Student: A tryptophan sits on a target helix among glutamates and a leucine, with an arginine in the loop just beyond. The target is a tyrosine-type recombinase/integrase from Flavobacteriaceae, and the binder facing this patch is a nanobody, numbered sequentially along its chain.

Target sequence: MKSVEIYKQKLTNKNYSKRTIETYVCYLEKFLQEIKKNPYHITTKEIENYLLNKNYSSISVQNQVIGSLKLFAKYILGKKEVHLNKIERPKREKKLPRIIDAELLAERISMVKNLKHKAILTLGLSCGLRISEVINLKWLDLDKKRNVLNVINGKGKKDRITFLNNNLIELLTEYWLEYRSEEYVFNGQFKNQYSATSIQRLVKKYIHPTASFHLLRHSFATYALDNGTGIGALADIMGHNSIKTTEIYYHTSLKAVQNLKQVI

Starting nanobody: QVQLQESGGGLVQPGGSLRLSCAASGFTFSDYRLYWVRQAPEKGLEWVSTINDDGSETYYKDSVKGRFTVSRDNAKNTLYLQMNSLKPEDAAQYYCAAIPTDGDWMDYYRGQGTQVTVSS

Predicted complex (target, then binder):
């Protein structure tokens, strides 16, 4: 009784939103009902075991449950050392680790001999493009002079920019000298565009049989945050939902893009 | 009129050497990155080597690394490729290409090529 009320009071005093408090309290109450122990005697190991053995309906739910119980340990138990960043899901074969080291991915990509394959994978890891954005990338979207890659998302969606570094410019030039594609950067065998199926096959071949192209984009985001890219700038670079005037966004984004740390 | 003219091709035995040249005119040579590209019969184009505008950076396809050396003389508007330890798989038409450092990829120039034949 009092532990949940104290928890709720602590979150209110820390200015958590009403919706967040309701969600976190809900998950805390479920945990306390299942553990059936004096809340103040619960150990961090018991919390970790509960989180490790729980089945989650989504990654979003998993993050909410983890967040809820981390704050319980912090504010009610006075413990700061719940080690949830290393919690692995129980024995699910063929699943990649939740976080793959971007430098390991860069090393694997560096060994790729086919210039088209290497360029496609490098765009995912170093520029954070979606698979559809790689497929639709045109030579006109690449600005060598400004070191800018323009990501065009079509009617009704906001365009954005990311950094086109000199190594990627050279790789794309070497690729172009062999493949001579005209409008789209990546042509197919019988078509002017490469396919999503072909790109996913490359990822499975060079990275891991269970991987998808989205893994490269996730690793890009993690690497950028770990190396000092601001979360607001990263959201803009990745095309996450944003409301901005084009001139202000372009100027700020270009500076952030030029300072982006890239693994390749 | 822009012109890239390759020379120095010919017939050589396996293990032999050739030096290719590419003489350029009609554009500001020092504003361009230069490339060697080759094409064997019934095969696609293959990138061989890159040299940047001032010659300070060079790049090679793995299959030729250690055997081929690219260089440029901006005073003479000439690109070179020294090819040593030639193998039958190196036989191809060799082209030089120039792509502006700051310009569009599509603003490139390419020569007519010179034939390299490697036979015993």

How are its mutants judged?

Tutor: Structures and binding changes alike come from a computer model, with nothing measured. Each mutant is built on the best design so far, the incumbent, and compared with it. Your tryptophan is the target's W176.

Student: What does R33→L + Y35→H do in the binder's CDR1?

Tutor: Predicted affinity is far lower. In the starting design, R33 forms a salt bridge with target E170, while Y35 rests against target T173 and L177. Leucine has no charge, and histidine offers a smaller, more polar ring. The mutant cannot be placed reliably on the target, so its contacts are unknown, and neither substitution can be blamed alone.

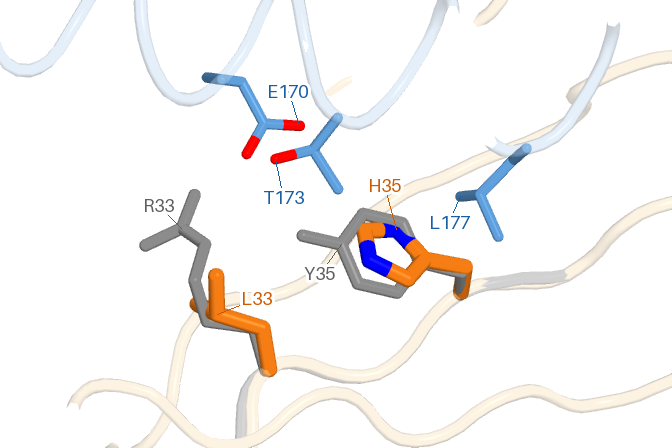
R33→L + Y35→H laid onto the earlier pose near target E170, T173 and L177, with old side chains gray, new ones orange and target residues blue. In every panel, a dashed line is a polar contact in that particular model; the text goes by what most predictions agree on, which may be fewer bonds.

Student: What about W105→Y, in CDR3?

Tutor: It is a much poorer predicted binder. W105 nestles among target W139, L142, K144, I169 and T173, and hydrogen-bonds to T173. With tyrosine, no dependable binding arrangement emerges. A single ring probably cannot fill the space the indole occupies, or present its hydrogen-bond donor in the same place.

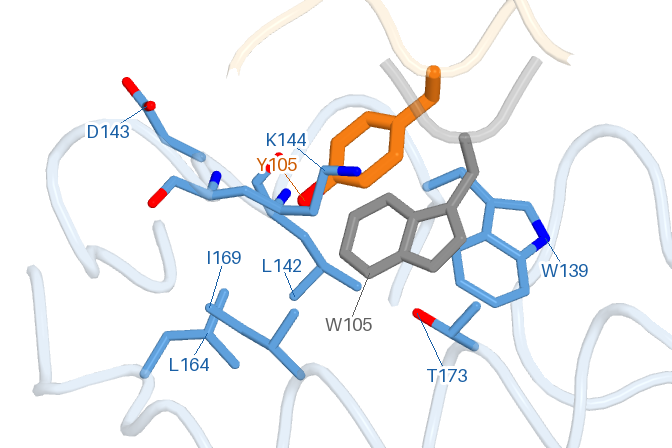
W105→Y laid onto the earlier pose, among target residues including W139, L142, K144, I169 and T173.

Student: And Y35→L by itself?

Tutor: That mutant is far inferior by the score, and its position on the target is uncertain. Here the loss belongs to position 35 alone. Leucine is hydrophobic, but its short, branched shape seems a poor replacement for tyrosine's broad face against target T173 and L177. The starting design remains the incumbent.

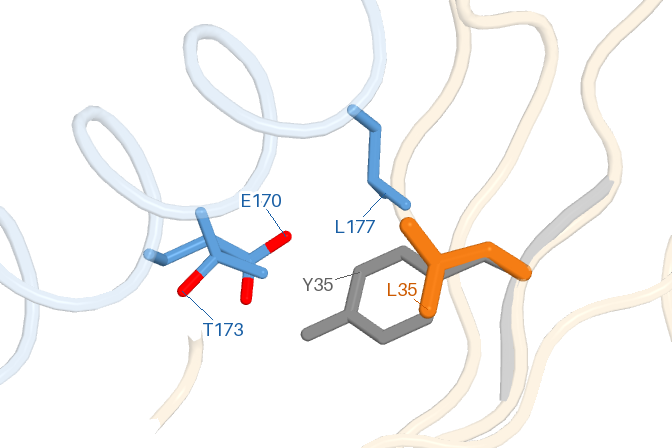
Y35→L laid onto the earlier pose beside target E170, T173 and L177.

Student: How does Y59→H fare in CDR2?

Tutor: The modelled interaction gets stronger, and this becomes the incumbent. Y59 only grazes target E170 and E174, whereas H59 lies against E170 and hydrogen-bonds to it. The compact imidazole plausibly puts a donor where the carboxylate can reach it, which suits this acidic stretch of helix.

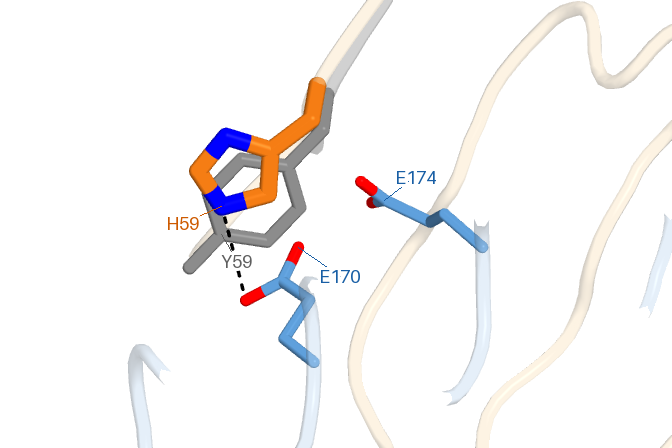
Y59→H with target E170 and E174.

Student: With H59 in place, what happens with P100→L in CDR3?

Tutor: Predicted affinity is lower, so proline stays. The backbone of P100 accepts a hydrogen bond from target K144, but L100 loses that bond and hardly meets the lysine. Proline's ring restricts the backbone, and may hold the loop so that its carbonyl points toward the target. A side chain can thus matter to a bond it takes no part in.

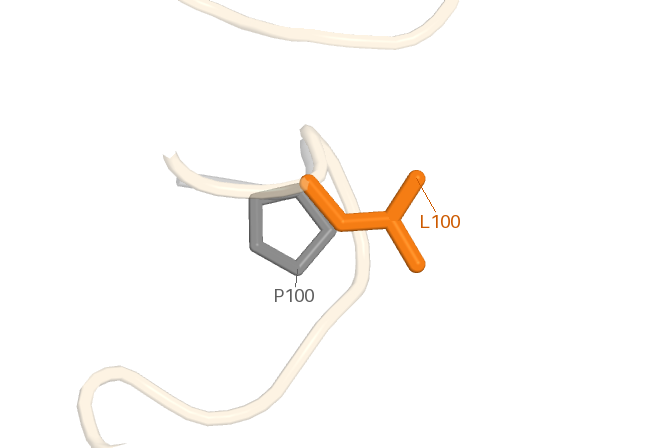
P100→L, with no target residue close enough to be drawn.

Student: What comes of D102→S + Y108→F, both in CDR3?

Tutor: The pair is inferior by the score. D102 brushes target K144 and K145, and serine makes no lasting contact. F108 still lies against target W176 and R180, as tyrosine does, but the hydrogen bond to R180 is gone. Either the missing hydroxyl or the loss of negative charge near two lysines could account for the drop.

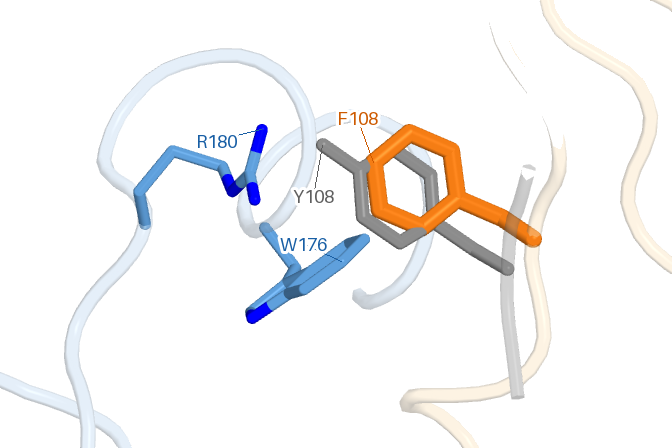
Y108→F with target W176 and R180.

Student: And D102→E + Y108→E at the same positions?

Tutor: This is a better predicted binder, and both substitutions are carried forward. E108 trades tyrosine's packing and hydrogen bond for a salt bridge with target R180, while E102 only skims target K145. Elsewhere, binder L45 gains contact with target E178, and binder T50 loses a hydrogen bond to target E174. Pairing a carboxylate with the arginine is an attractive explanation, but the two substitutions are not tested separately.

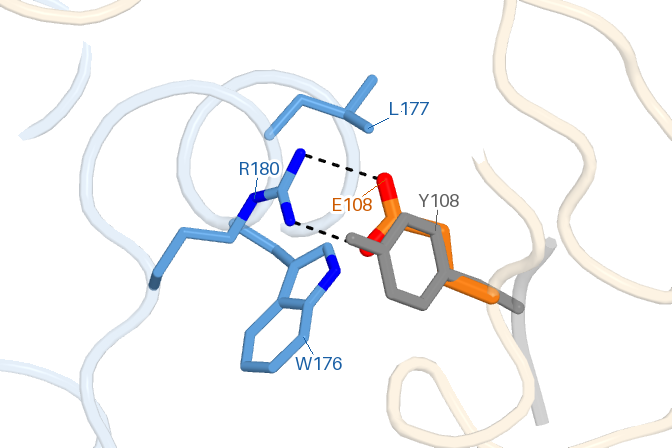
Y108→E with target W176, L177 and R180.

Student: Staying in CDR3, what about P100→Q + W105→I?

Tutor: The modelled interaction gets far weaker, with no trustworthy placement of the nanobody. In the incumbent, P100 makes its backbone bond to target K144, and W105 contacts target W139, L142, K144, T173 and W176. Glutamine lacks proline's rigidity, and isoleucine has neither the indole's breadth nor its donor for T173. Both positions suffer from single substitutions, so both may contribute.

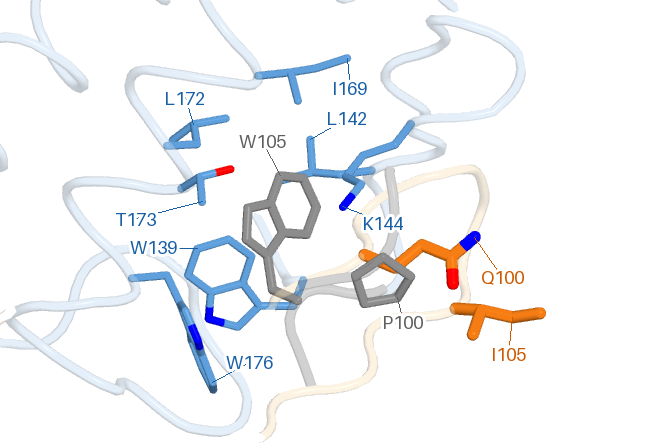
P100→Q + W105→I laid onto the earlier pose, with target residues including W139, L142, K144, T173 and W176.

Student: How does Y35→R + W105→F compare?

Tutor: Its predicted affinity is much lower, and the complex is too uncertain to read new contacts from. Arginine brings a flexible, charged chain to where Y35 covers target T173 and L177. Phenylalanine keeps position 105 aromatic, but is smaller and cannot hydrogen-bond to T173. The result fits the single mutants at these positions, without showing which substitution costs more.

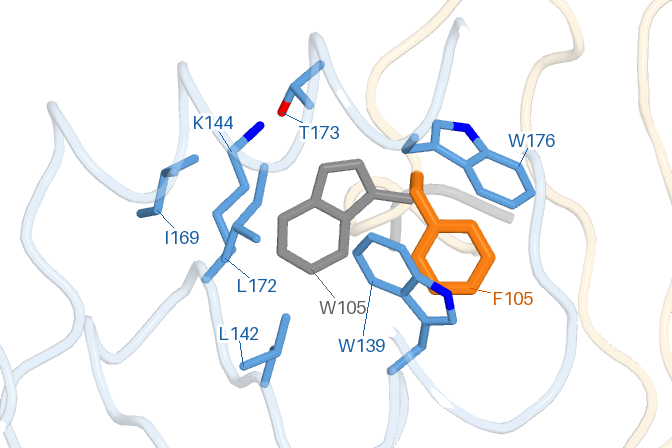
W105→F among target residues including W139, L142, K144, T173 and W176.

Student: What does P100→T + E108→P give?

Tutor: It gives a far poorer predicted binder, with no settled position on the target. Proline at 108 removes the carboxylate that pairs with target R180 and constrains the backbone, while threonine at 100 frees the backbone near target K144. The loop may change shape as well as lose a salt bridge, though that is only an inference.

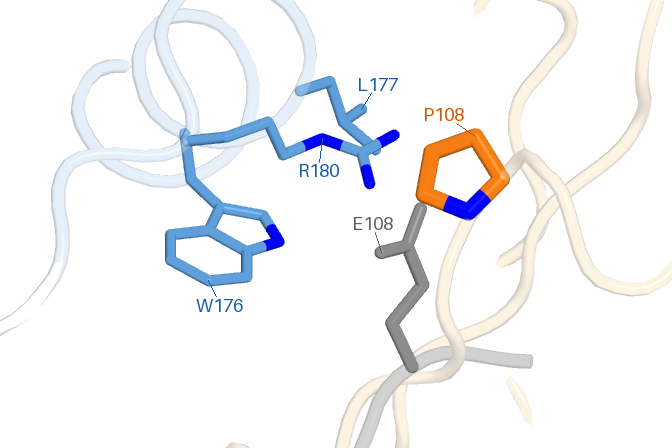
E108→P laid onto the earlier pose beside target W176, L177 and R180.

Student: And T101→V, also in CDR3?

Tutor: Predicted affinity is essentially unchanged, and the incumbent keeps threonine. Both residues make only glancing contact with target K144. They are similar in size and branching, so the threonine hydroxyl appears to add little here.

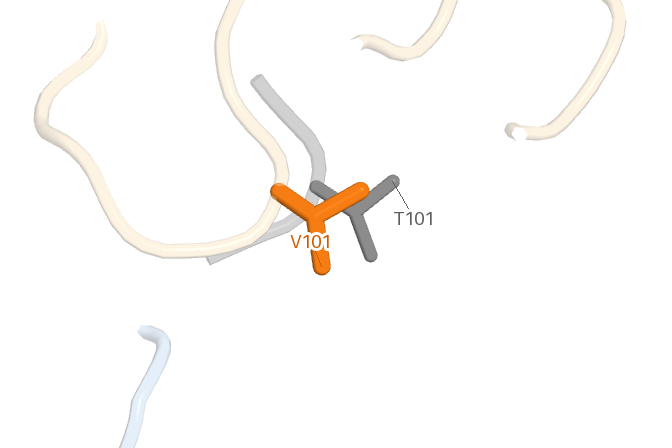
T101→V, with no target residue near enough to be shown.

Student: Back in CDR1, what is the effect of R33→S?

Tutor: The mutant is superior by the score and becomes the incumbent. R33 has a salt bridge with target E170, whereas S33 has no consistent contact, so the contacts do not explain the gain. It does show that this bridge is dispensable in the model. That casts some suspicion on Y35→H in the earlier pair, although leucine at 33 need not behave like serine.

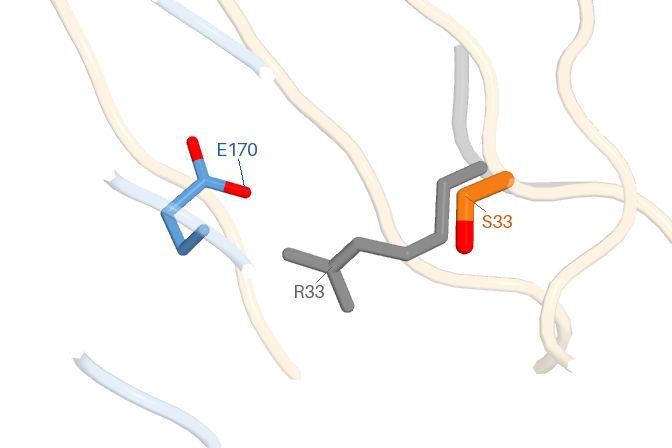
R33→S with target E170.

Student: What about G103→Q + E108→I, in CDR3?

Tutor: The modelled interaction gets much weaker, and no reliable complex is predicted. The incumbent's G103 bonds through its backbone to target K144, and E108 now hydrogen-bonds to target W176 as well as pairing with R180. Isoleucine's side chain can do neither, and glutamine may resist a backbone shape that glycine adopts easily. Their shares of the loss cannot be separated.

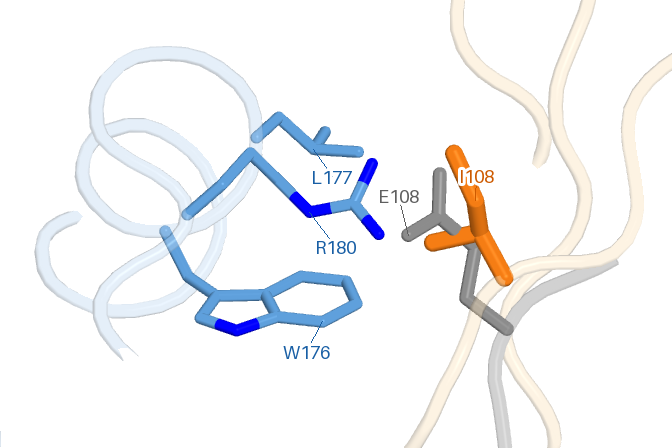
E108→I with target W176, L177 and R180.

Student: How does M106→L do in that loop?

Tutor: It is a poorer predicted binder, so methionine stays. Both side chains lie against target W176, and no lost contact accounts for the difference. Perhaps the flexible, unbranched methionine, with its polarizable sulfur, fits the indole more closely than leucine can.

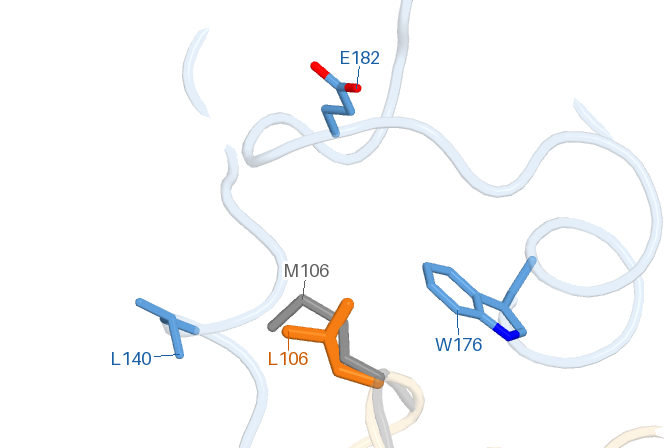
M106→L with target L140, W176 and E182.

Student: Which design ranks highest overall?

Tutor: The one carrying R33→S + Y59→H + D102→E + Y108→E. Its predicted affinity is far higher than the starting design's, and its interface is modelled with confidence.

Final nanobody: QVQLQESGGGLVQPGGSLRLSCAASGFTFSDYSLYWVRQAPEKGLEWVSTINDDGSETHYKDSVKGRFTVSRDNAKNTLYLQMNSLKPEDAAQYYCAAIPTEGDWMDEYRGQGTQVTVSS

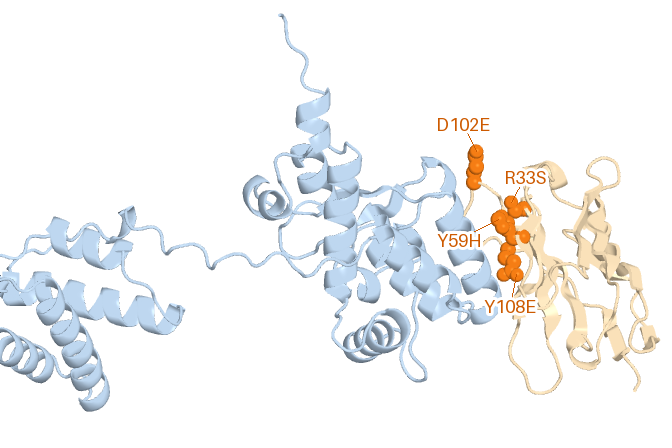
The whole final complex, with the target pale blue, the binder pale orange and the side chains that differ from the start as orange spheres.

Student: So what does this target want from a binder?

Tutor: The predictions favor an aromatic and hydrophobic core with polar partners around it. On the binder, that means tryptophan at 105, reaching target W139, L142 and W176 and bonding to T173, and tyrosine at 35 over target T173 and L177. Methionine is preferred to leucine at 106. Binder V37 and I99 also meet target L177, and binder W47 lies along target E174 and E178, though these three positions are not varied.

Around that core, the favored design has histidine at 59 against target E170, and glutamates at 102 and 108, supported as a pair, facing target K145 and R180. It keeps P100 and G103, whose backbones bond to target K144. Binder K61 and D62 add untested salt bridges to target E178 and K113, respectively. Serine is preferred to arginine at 33, so a possible charge pair is not always worth having, and position 101 accepts threonine or valine.

The predictions argue against shrinking W105, replacing Y35 or giving up P100. They also suggest caution with nonpolar residues at 108, although that evidence comes entirely from double mutants.